# Reworking a minibinder against an NlpC/P60 family protein

A phenylalanine in a loop is the landmark of this site on the target, an NlpC/P60 family protein from Paenibacillaceae. All structures and binding outcomes here were computed, and none was measured.

Target sequence: MSTAAFASSQQQGQQDEGNGYTANTRVAATYTPTTTQRAFSAPASSSVSSNGIVNTAKSLQGKVRYVFGVRDQSHLIFDCSSYTQYVFQLNGKPIPWGSKAQAHVGTYVPRNQLQPGDLVMFSVSTPGQINHVGIYIGNGQFINNLPHQGVVISNFNSSYWTSHYITGRRV

Starting 64-residue minibinder: NKEENKLFKQMEKVMDSLNEEQKKKFQRFNLRIYEKKGSVDGWLKEMRKLFERHGSKFFRKFIQ

Predicted complex (target, then binder):
Amino acid sequence: MSTAAFASSQQQGQQDEGNGYTANTRVAATYTPTTTQRAFSAPASSSVSSNGIVNTAKSLQGKVRYVFGVRDQSHLIFDCSSYTQYVFQLNGKPIPWGSKAQAHVGTYVPRNQLQPGDLVMFSVSTPGQINHVGIYIGNGQFINNLPHQGVVISNFNSSYWTSHYITGRRV
Amino acid sequence: NKEENKLFKQMEKVMDSLNEEQKKKFQRFNLRIYEKKGSVDGWLKEMRKLFERHGSKFFRKFIQ
């Protein structure tokens, strides 16, 4: 369940930030900003999907606290798997609590066929045992609930997460 | 942090040994500690103290 302190260095999400790289500068409001530059460089990340699972998962960043063995949706206190359970429940897809139980839902997905919204399971405490779960969100990233950081985007392809990866599931 | 990993391994062992009713009691216990301490760090420190003081028998006092 815990991905403890060493996972925290891998929490530097390489995400996102809408950068407007429009050619036109923004002028003070004495005049309408020129041309259409507003239009585009919207910081829509290409990894932002219409997928309801991913959208719900991301919307909980900064709002969740981690406590082992807890699911309290009124105060948004979850562990790793009750967080994923809550996200899936809000999208009409009930799954059980528990990363080991979640490893048996839906269908197996090979690592190279993961898609945004798939569950990803890891062994982060007792070796060889599934005890952590998150949601793949594309572009080598997954989102998960961690003890100190809460809900964060982590680098799926880091050496740590790659070496601790066990399986993927599509619900 | 190695001490936190040890704590989480201990909590996993406890949860694996509990029936469904006892799991709910453990959930409520963890939540109560978190609420009393006001932070995840406070909850972790308190749980570490309890496991150090009582070991795996700790849950018999609070969960059964």
């Amino acid at each position: 369940m815990s991905t403890a302190a060493f996972a925290s260095s891998q929490q530097q999400g390489q995400q996102d930030e809408g950068n407007g790289y429009t050619a036109n500068t923004r002028v003070a409001a004495t005049y309408t900003p020129t041309t259409t530059q507003r239009a585009f460089s919207a910081p829509a990340s290409s990894s932002v999907s219409s997928n309801g699972i991913v959208n719900t998962a991301k919307s909980l960043q900064g709002k969740v606290r981690y406590v082992f063995g807890v699911r309290d949706q009124s105060h948004l206190i979850f562990d790793c798997s009750s967080y994923t359970q809550y996200v899936f429940q809000l999208n009409g897809k009930p799954i059980p609590w528990g990363s080991k139980a979640q490893a048996h839902v839906g269908t197996y997905v090979p690592r190279n066929q993961l898609q945004p919204g798939d569950l990803v399971m890891f062994s982060v405490s007792t070796p060889g045992q599934i005890n952590h779960v998150g949601i793949y969100i594309g572009n080598g990233q997954f989102i998960n609930n961690l003890p100190h950081q809460g809900v964060v985007i982590s680098n799926f392809n880091s050496s740590y997460w790659t070496s601790h990866y066990i399986t993927g599931r599509r619900v | 942090n190695k001490e936190e990993n040890k704590l989480f391994k201990q909590m996993e062992k406890v949860m694996d040994s509990l029936n469904e009713e006892q799991k709910k009691k453990f959930q409520r216990f963890n939540l109560r500690i978190y609420e009393k301490k006001g932070s995840v760090d406070g909850w972790l420190k308190e749980m570490r103290k309890l496991f150090e003081r009582h070991g795996s028998k700790f849950f018999r006092k609070f969960i059964q």

That phenylalanine, the target's Phe68, was initially surrounded by the binder's Phe8, Met11, Glu12 and Met15 on helix 1, Phe26 on helix 2 and Trp43 on helix 3. Each mutant changed the binder, starting from the best design so far.

## Valine in place of Asn1, isoleucine in place of Phe8

Under these changes, predicted affinity went down sharply. The binder's Asn1, in a loop, had no lasting contact, whereas Phe8 had rested against the target's Tyr66, Phe68 and Pro147. The mutant could not be placed reliably. Losing the aromatic ring seemed the likelier cause, though it was not isolated.

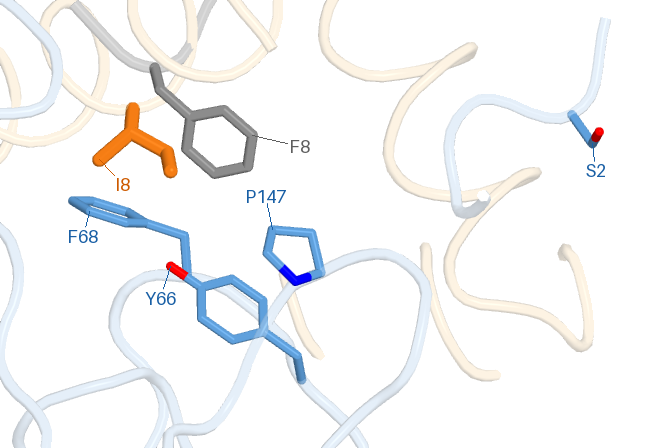
Isoleucine (orange) in place of Phe8 (gray), with the target's Tyr66, Phe68 and Pro147 in blue. The close-ups each come from a single predicted structure, whose polar contacts are dashed; the text goes by what most predictions agree on, which may be fewer bonds.

## Tyrosine in place of Asn30

Predicted affinity was greatly diminished versus the starting design. Asn30, on binder helix 2, had touched the target's Val67, and tyrosine gave no trustworthy complex. Perhaps there was too little room for a ring.

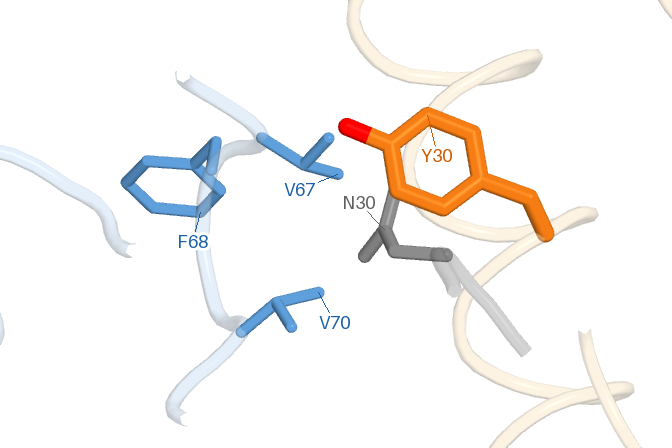
Tyrosine in place of Asn30, with the target's Val67, Phe68 and Val70.

## Phenylalanine in place of Asn5, valine in place of Tyr34

The model suggested that this pair left affinity about where it was. On binder helix 2, the shorter Val34 kept the target's Val67 but lost Arg65 and Ile77. On helix 1, Phe5 reached the target's Ser125, where Asn5 had lacked a regular partner. The binder shifted, its Lys9 leaving Ser125 and its Leu44 meeting the target's His148. Gains and losses may have cancelled, and neither change was kept.

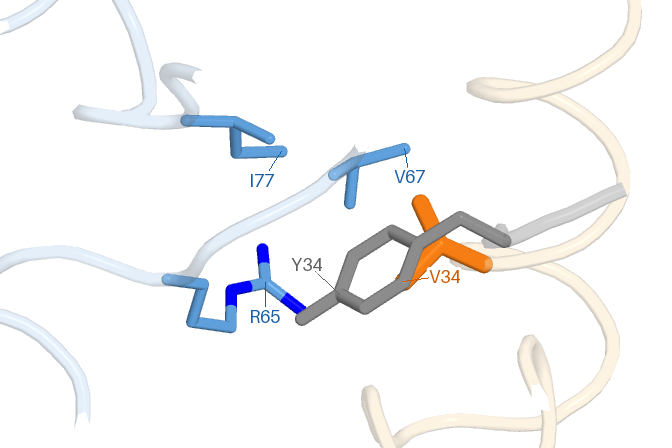
Valine in place of Tyr34, with the target's Arg65, Val67 and Ile77.

## Histidine in place of Asn5, glutamine in place of Met11

In predicted binding, this was a large step backward. No dependable arrangement emerged. The binder's Met11 had lain against the target's Phe68, which a polar amide would plausibly cover less well, although His5 could have shared the blame.

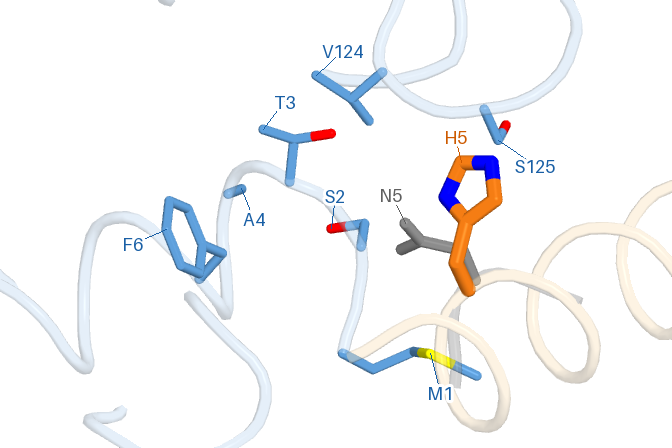
Histidine in place of Asn5, with the target's Met1, Phe6 and Ser125.

## Serine in place of Gln27

With the starting design as the baseline, serine raised predicted affinity. Gln27, on binder helix 2, had touched the target's Gly69, Val70 and Trp97 and hydrogen-bonded to the Arg71 backbone. Serine bonded to the Gly69 backbone instead. The binder shifted, bringing its Glu4 and Phe8 against the target's Thr22, and Phe8 against Tyr21 too. A shorter side chain may have let the helix settle while still satisfying a backbone group. Ser27 was carried forward.

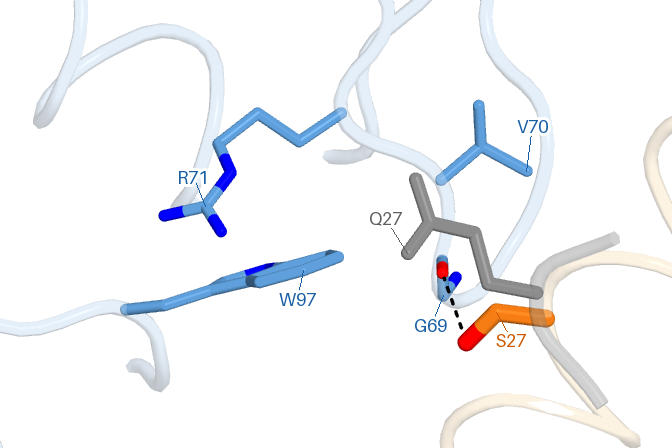
Serine in place of Gln27, with the target's Gly69, Val70, Arg71 and Trp97.

## Asparagine in place of Ser27

Set against the new best design, this mutant's predicted binding was far inferior. Asparagine touched the target's Gly69 without the hydrogen bond, and the binder moved off the target's Tyr21 and Thr22. Polarity alone was apparently insufficient without suitable length and geometry.

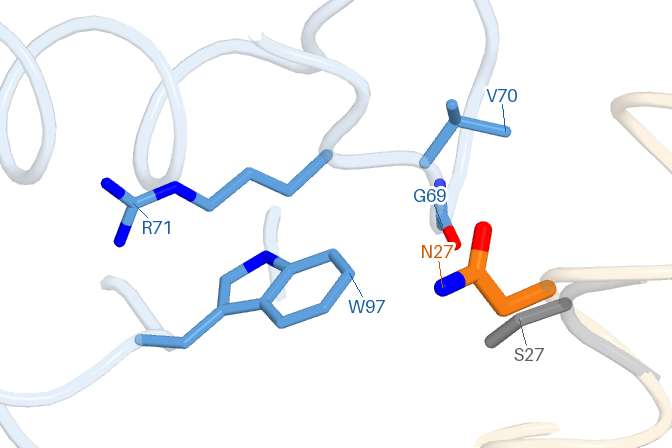
Asparagine in place of Ser27, with the target's Gly69, Arg71 and Trp97.

## Glutamine in place of Phe8, leucine in place of Met11

Under these changes, modelled affinity fell steeply. The binder's Leu11 still met the target's Phe68, but Gln8 gave up the whole ring-rich patch, including Tyr66, Phe68 and Pro147, for the target's Phe6. As the binder shifted, its Glu4 also lost a hydrogen bond to the target's His148. This pointed toward position 8 without clearing leucine.

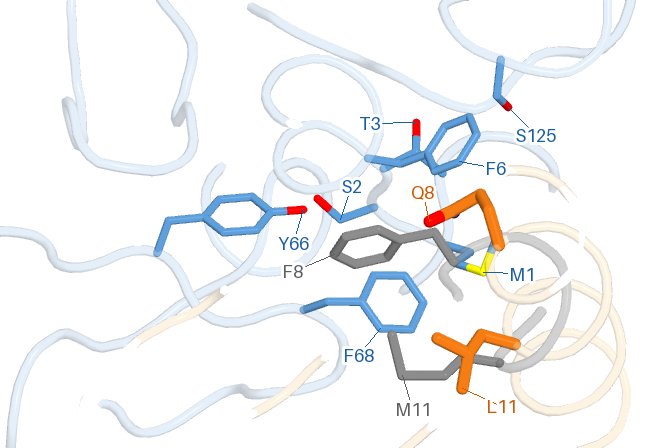
Glutamine in place of Phe8 and leucine in place of Met11, with the target's Phe6, Tyr66 and Phe68.

## Tyrosine in place of Phe8, leucine in place of Val40

Predicted affinity improved over the best design so far. The binder's Tyr8 retained aromatic contact with the target's Tyr21 and Phe68. On helix 3, Val40 had touched the target's Arg65, while the longer leucine reached Val67, Pro147 and His148, plausibly better company for a hydrocarbon.

The binder also repositioned. Its Met15 met the target's Trp97 and its Asp16 formed a salt bridge with the target's Lys100, while Ser27 exchanged the target's Gly69 backbone for that of Arg71. Both changes were kept, their separate contributions unknown.

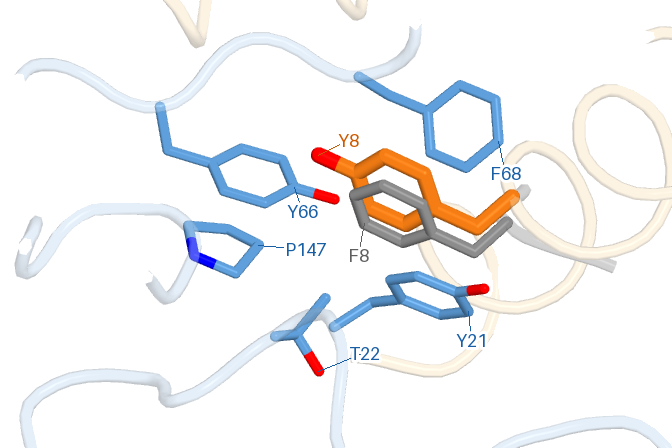
Tyrosine in place of Phe8, with the target's Tyr21, Tyr66, Phe68 and Pro147.

## Serine in place of Asp16, threonine in place of Ser27

The model put affinity much lower than before and found no convincing placement. Serine on binder helix 1 removed the charge that had paired with the target's Lys100, while threonine added a methyl group where Ser27 had met the target's Arg71 and Trp97. Either lost attraction or crowding could have been responsible.

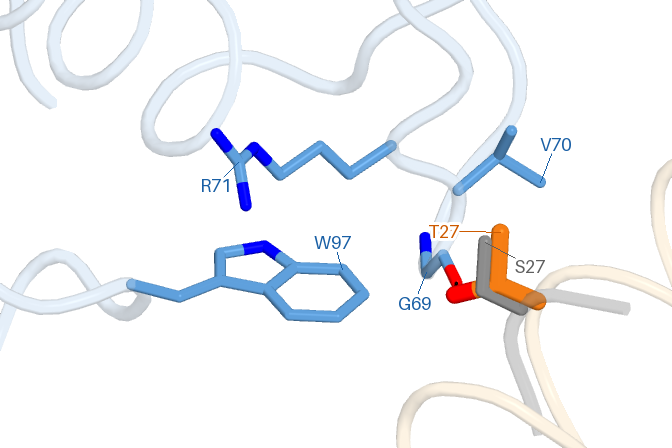
Threonine in place of Ser27, with the target's Gly69, Arg71 and Trp97.

## Aspartate in place of Asn1, glutamine in place of Ser27

For predicted binding, this pair was a major setback. Binder position 1 only grazed the target before and after. Gln27 kept contact with the target's Trp97 but lost the Arg71 backbone bond, and the shifted binder's Lys23 let go of Trp97. That fitted the earlier preference for serine, though aspartate may have contributed.

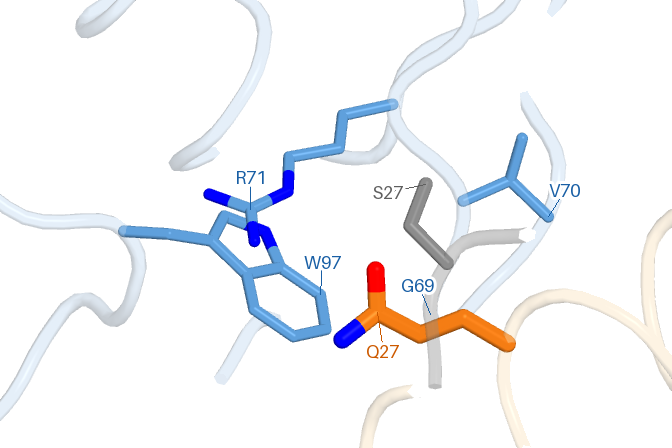
Glutamine in place of Ser27, with the target's Val70, Arg71 and Trp97.

## Glutamine in place of Asn5

Relative to the best design so far, glutamine lowered predicted affinity. Neither amide made a lasting target contact from helix 1, so the contacts did not explain the drop.

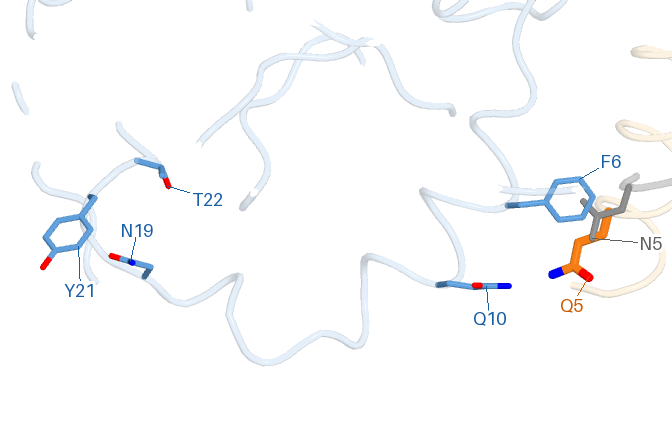
Glutamine in place of Asn5, with the target's Phe6, Tyr21 and Thr22.

## Tyrosine in place of Phe26, glycine in place of Ser27

This mutant's computed binding proved far inferior to that of the best design so far. The binder's Phe26 had pressed against the target's Gly69, which tyrosine merely brushed. Gly27 lost the bond to the target's Arg71 backbone and scarcely reached Trp97. Glycine may also have loosened the helix, but the two changes were not separated.

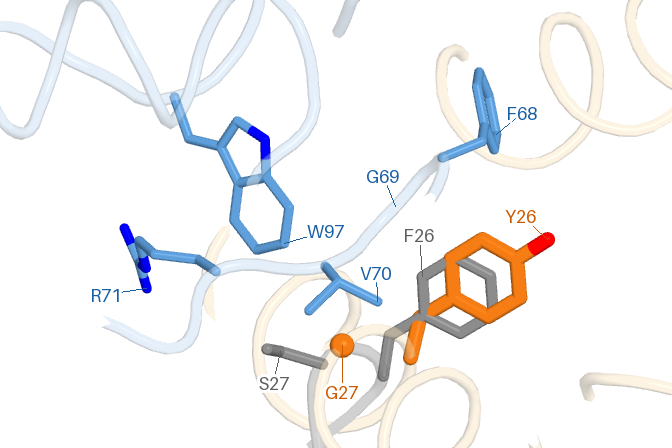
Tyrosine in place of Phe26 and glycine in place of Ser27, with the target's Gly69, Arg71 and Trp97.

## Lysine in place of Asn5, alanine in place of Lys24

Under these changes, predicted affinity held roughly steady. The binder's Lys5 picked up the target's Phe6, while position 24 on helix 2 had no regular partner either way. The added contact brought no evident benefit, and the pair was not kept.

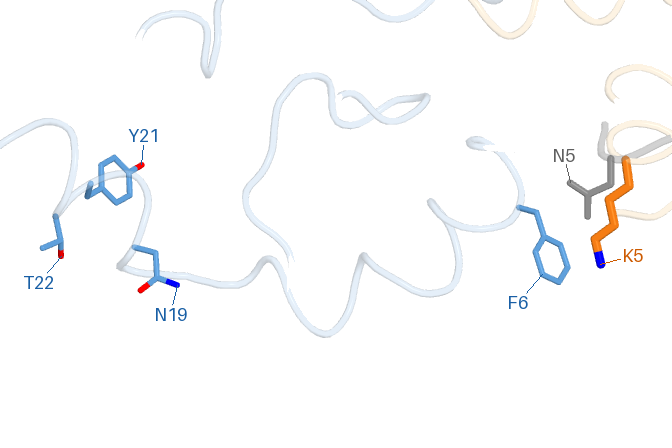
Lysine in place of Asn5, with the target's Phe6, Tyr21 and Thr22.

## Tryptophan in place of Leu31, phenylalanine in place of Asp41

Expected affinity was greatly diminished. On binder helix 2, position 31 traded the target's Asp72 for His75 and Ile77. On helix 3, Phe41 leaned on the target's His148, which aspartate had only skimmed. However, the binder's Lys9 and Asp16 lost packing against the target's Ser125 and Lys100, respectively, so the added bulk may have disturbed helix 1.

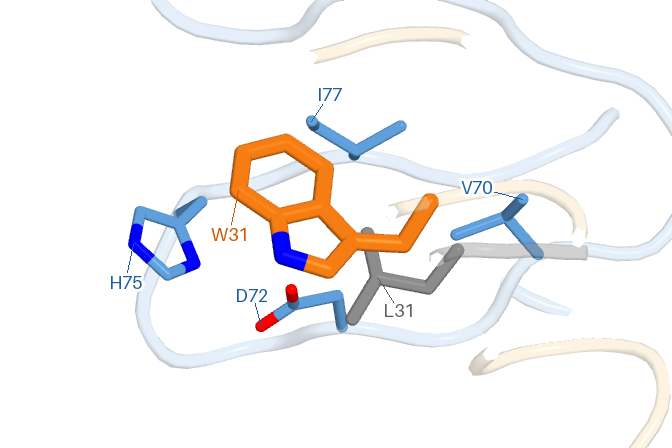
Tryptophan in place of Leu31, with the target's Asp72, His75 and Ile77.

## Arginine in place of Asn5, glutamine in place of Tyr8

The model suggested that affinity ended up lower than before. The binder's Arg5 found no stable partner. Gln8 left the target's Tyr21 and Phe68 for Phe6, Ser125 and a hydrogen bond to the Thr3 backbone, which probably did not repay the lost aromatic packing.

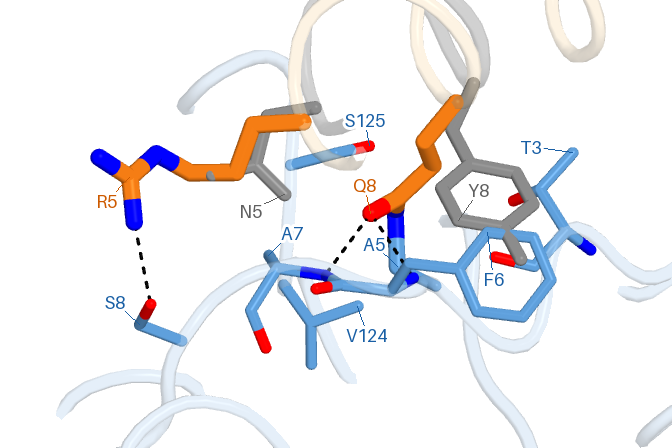
Arginine in place of Asn5 and glutamine in place of Tyr8, with the target's Thr3, Phe6 and Ser125.

## Leucine in place of Tyr34, isoleucine in place of Trp43

In modelled binding, this was a long step backward. The binder's Leu34 kept the target's Arg65 but lost Val67 and Ile77. Ile43 hardly reached the target's Val67, whereas tryptophan had covered both it and Phe68. The replacements were hydrophobic but probably too small. Since an earlier mutant tolerated losing Tyr34, suspicion fell more on position 43.

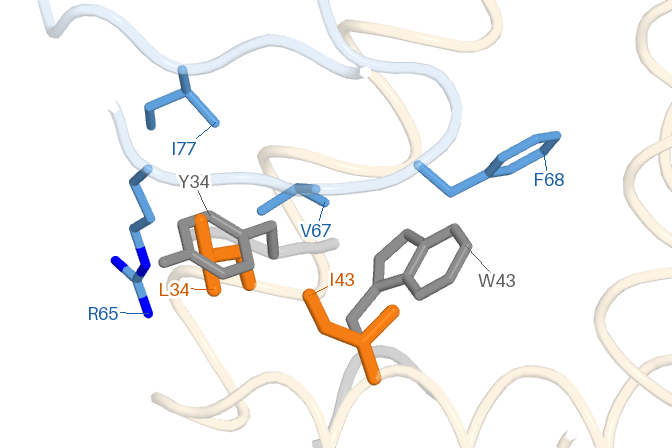
Leucine in place of Tyr34 and isoleucine in place of Trp43, with the target's Arg65, Val67, Phe68 and Ile77.

## Phenylalanine in place of Met15, glutamate in place of Lys24

With the best design so far as the baseline, this pair raised predicted affinity. Like methionine, the binder's Phe15 touched the target's Phe68 and Trp97, but it met Gly98 instead of Gly69. Glu24 formed a salt bridge with the target's Arg71, which a positive lysine could not do. A ring among aromatics and a complementary charge could each have helped, and both were carried forward.

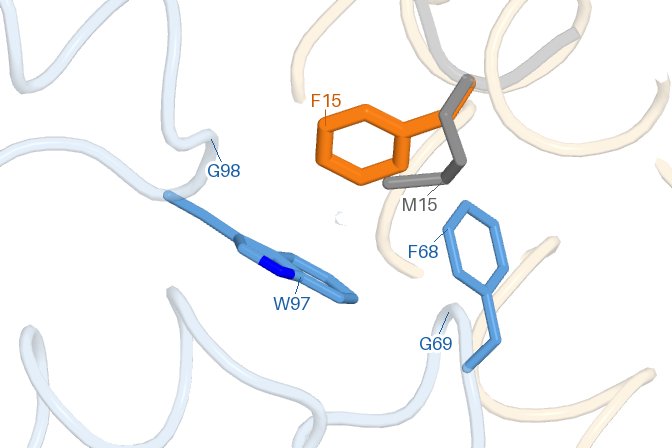
Phenylalanine in place of Met15, with the target's Phe68, Gly69, Trp97 and Gly98.

## Glutamine in place of Asn5, alongside Phe15 and Glu24

Against the updated best design, predicted binding was essentially indistinguishable. Binder position 5 went from grazing the target's Thr22 to grazing Phe6. The binder's Leu40 regained the target's Val67, while Glu4 lost its bond to the target's His148. The change was not kept, and its earlier penalty apparently depended on the surrounding design.

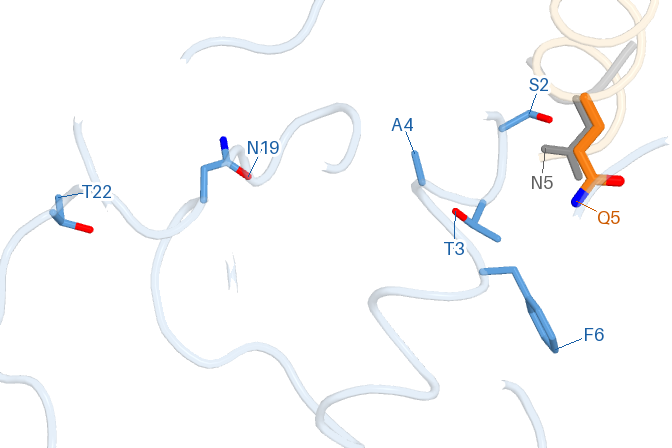
Glutamine in place of Asn5, with the target's Phe6, Asn19 and Thr22.

## What this target wants from a binder

The best design overall carried Tyr8, Phe15, Glu24, Ser27 and Leu40. It was predicted to bind far better than the start, with a confidently modelled interface.

Its sequence: NKEENKLYKQMEKVFDSLNEEQKEKFSRFNLRIYEKKGSLDGWLKEMRKLFERHGSKFFRKFIQ

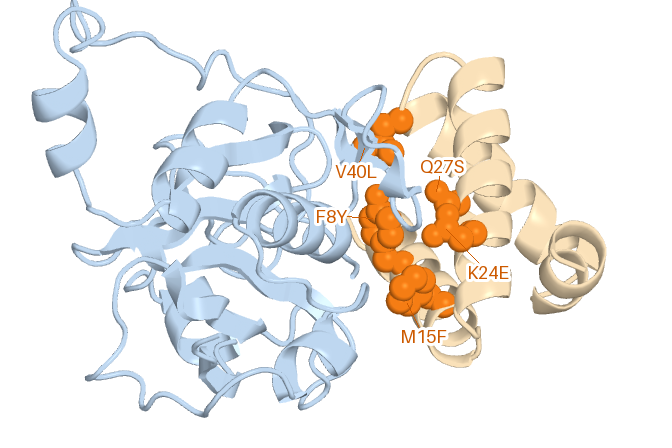
The whole final complex, with the target pale blue, the binder pale orange and side chains that differ from the start as orange spheres.

The predictions favored enclosing the target's Phe68 with aromatics at binder positions 8, 15, 26 and 43, plus nonpolar Met11. At binder position 27 they favored serine, small yet able to hydrogen-bond to the target's backbone. That preference had the cleanest support, since serine beat both glutamine and asparagine in single changes.

Around this core, the favored design paired its acidic Asp16 and Glu24 with the target's Lys100 and Arg71, respectively, and set its hydrophobic Leu40 against the target's Pro147 and His148. The evidence for each came from paired changes. The binder's Glu4 and Glu12 supplied hydrogen bonds but were never varied.

The predictions disfavored mutants that removed the ring at binder position 8, made 11 polar, shrank 34 and 43 together, or put bulky rings at 30 or at 31 and 41 together. No mutant that changed position 5 brought a predicted gain.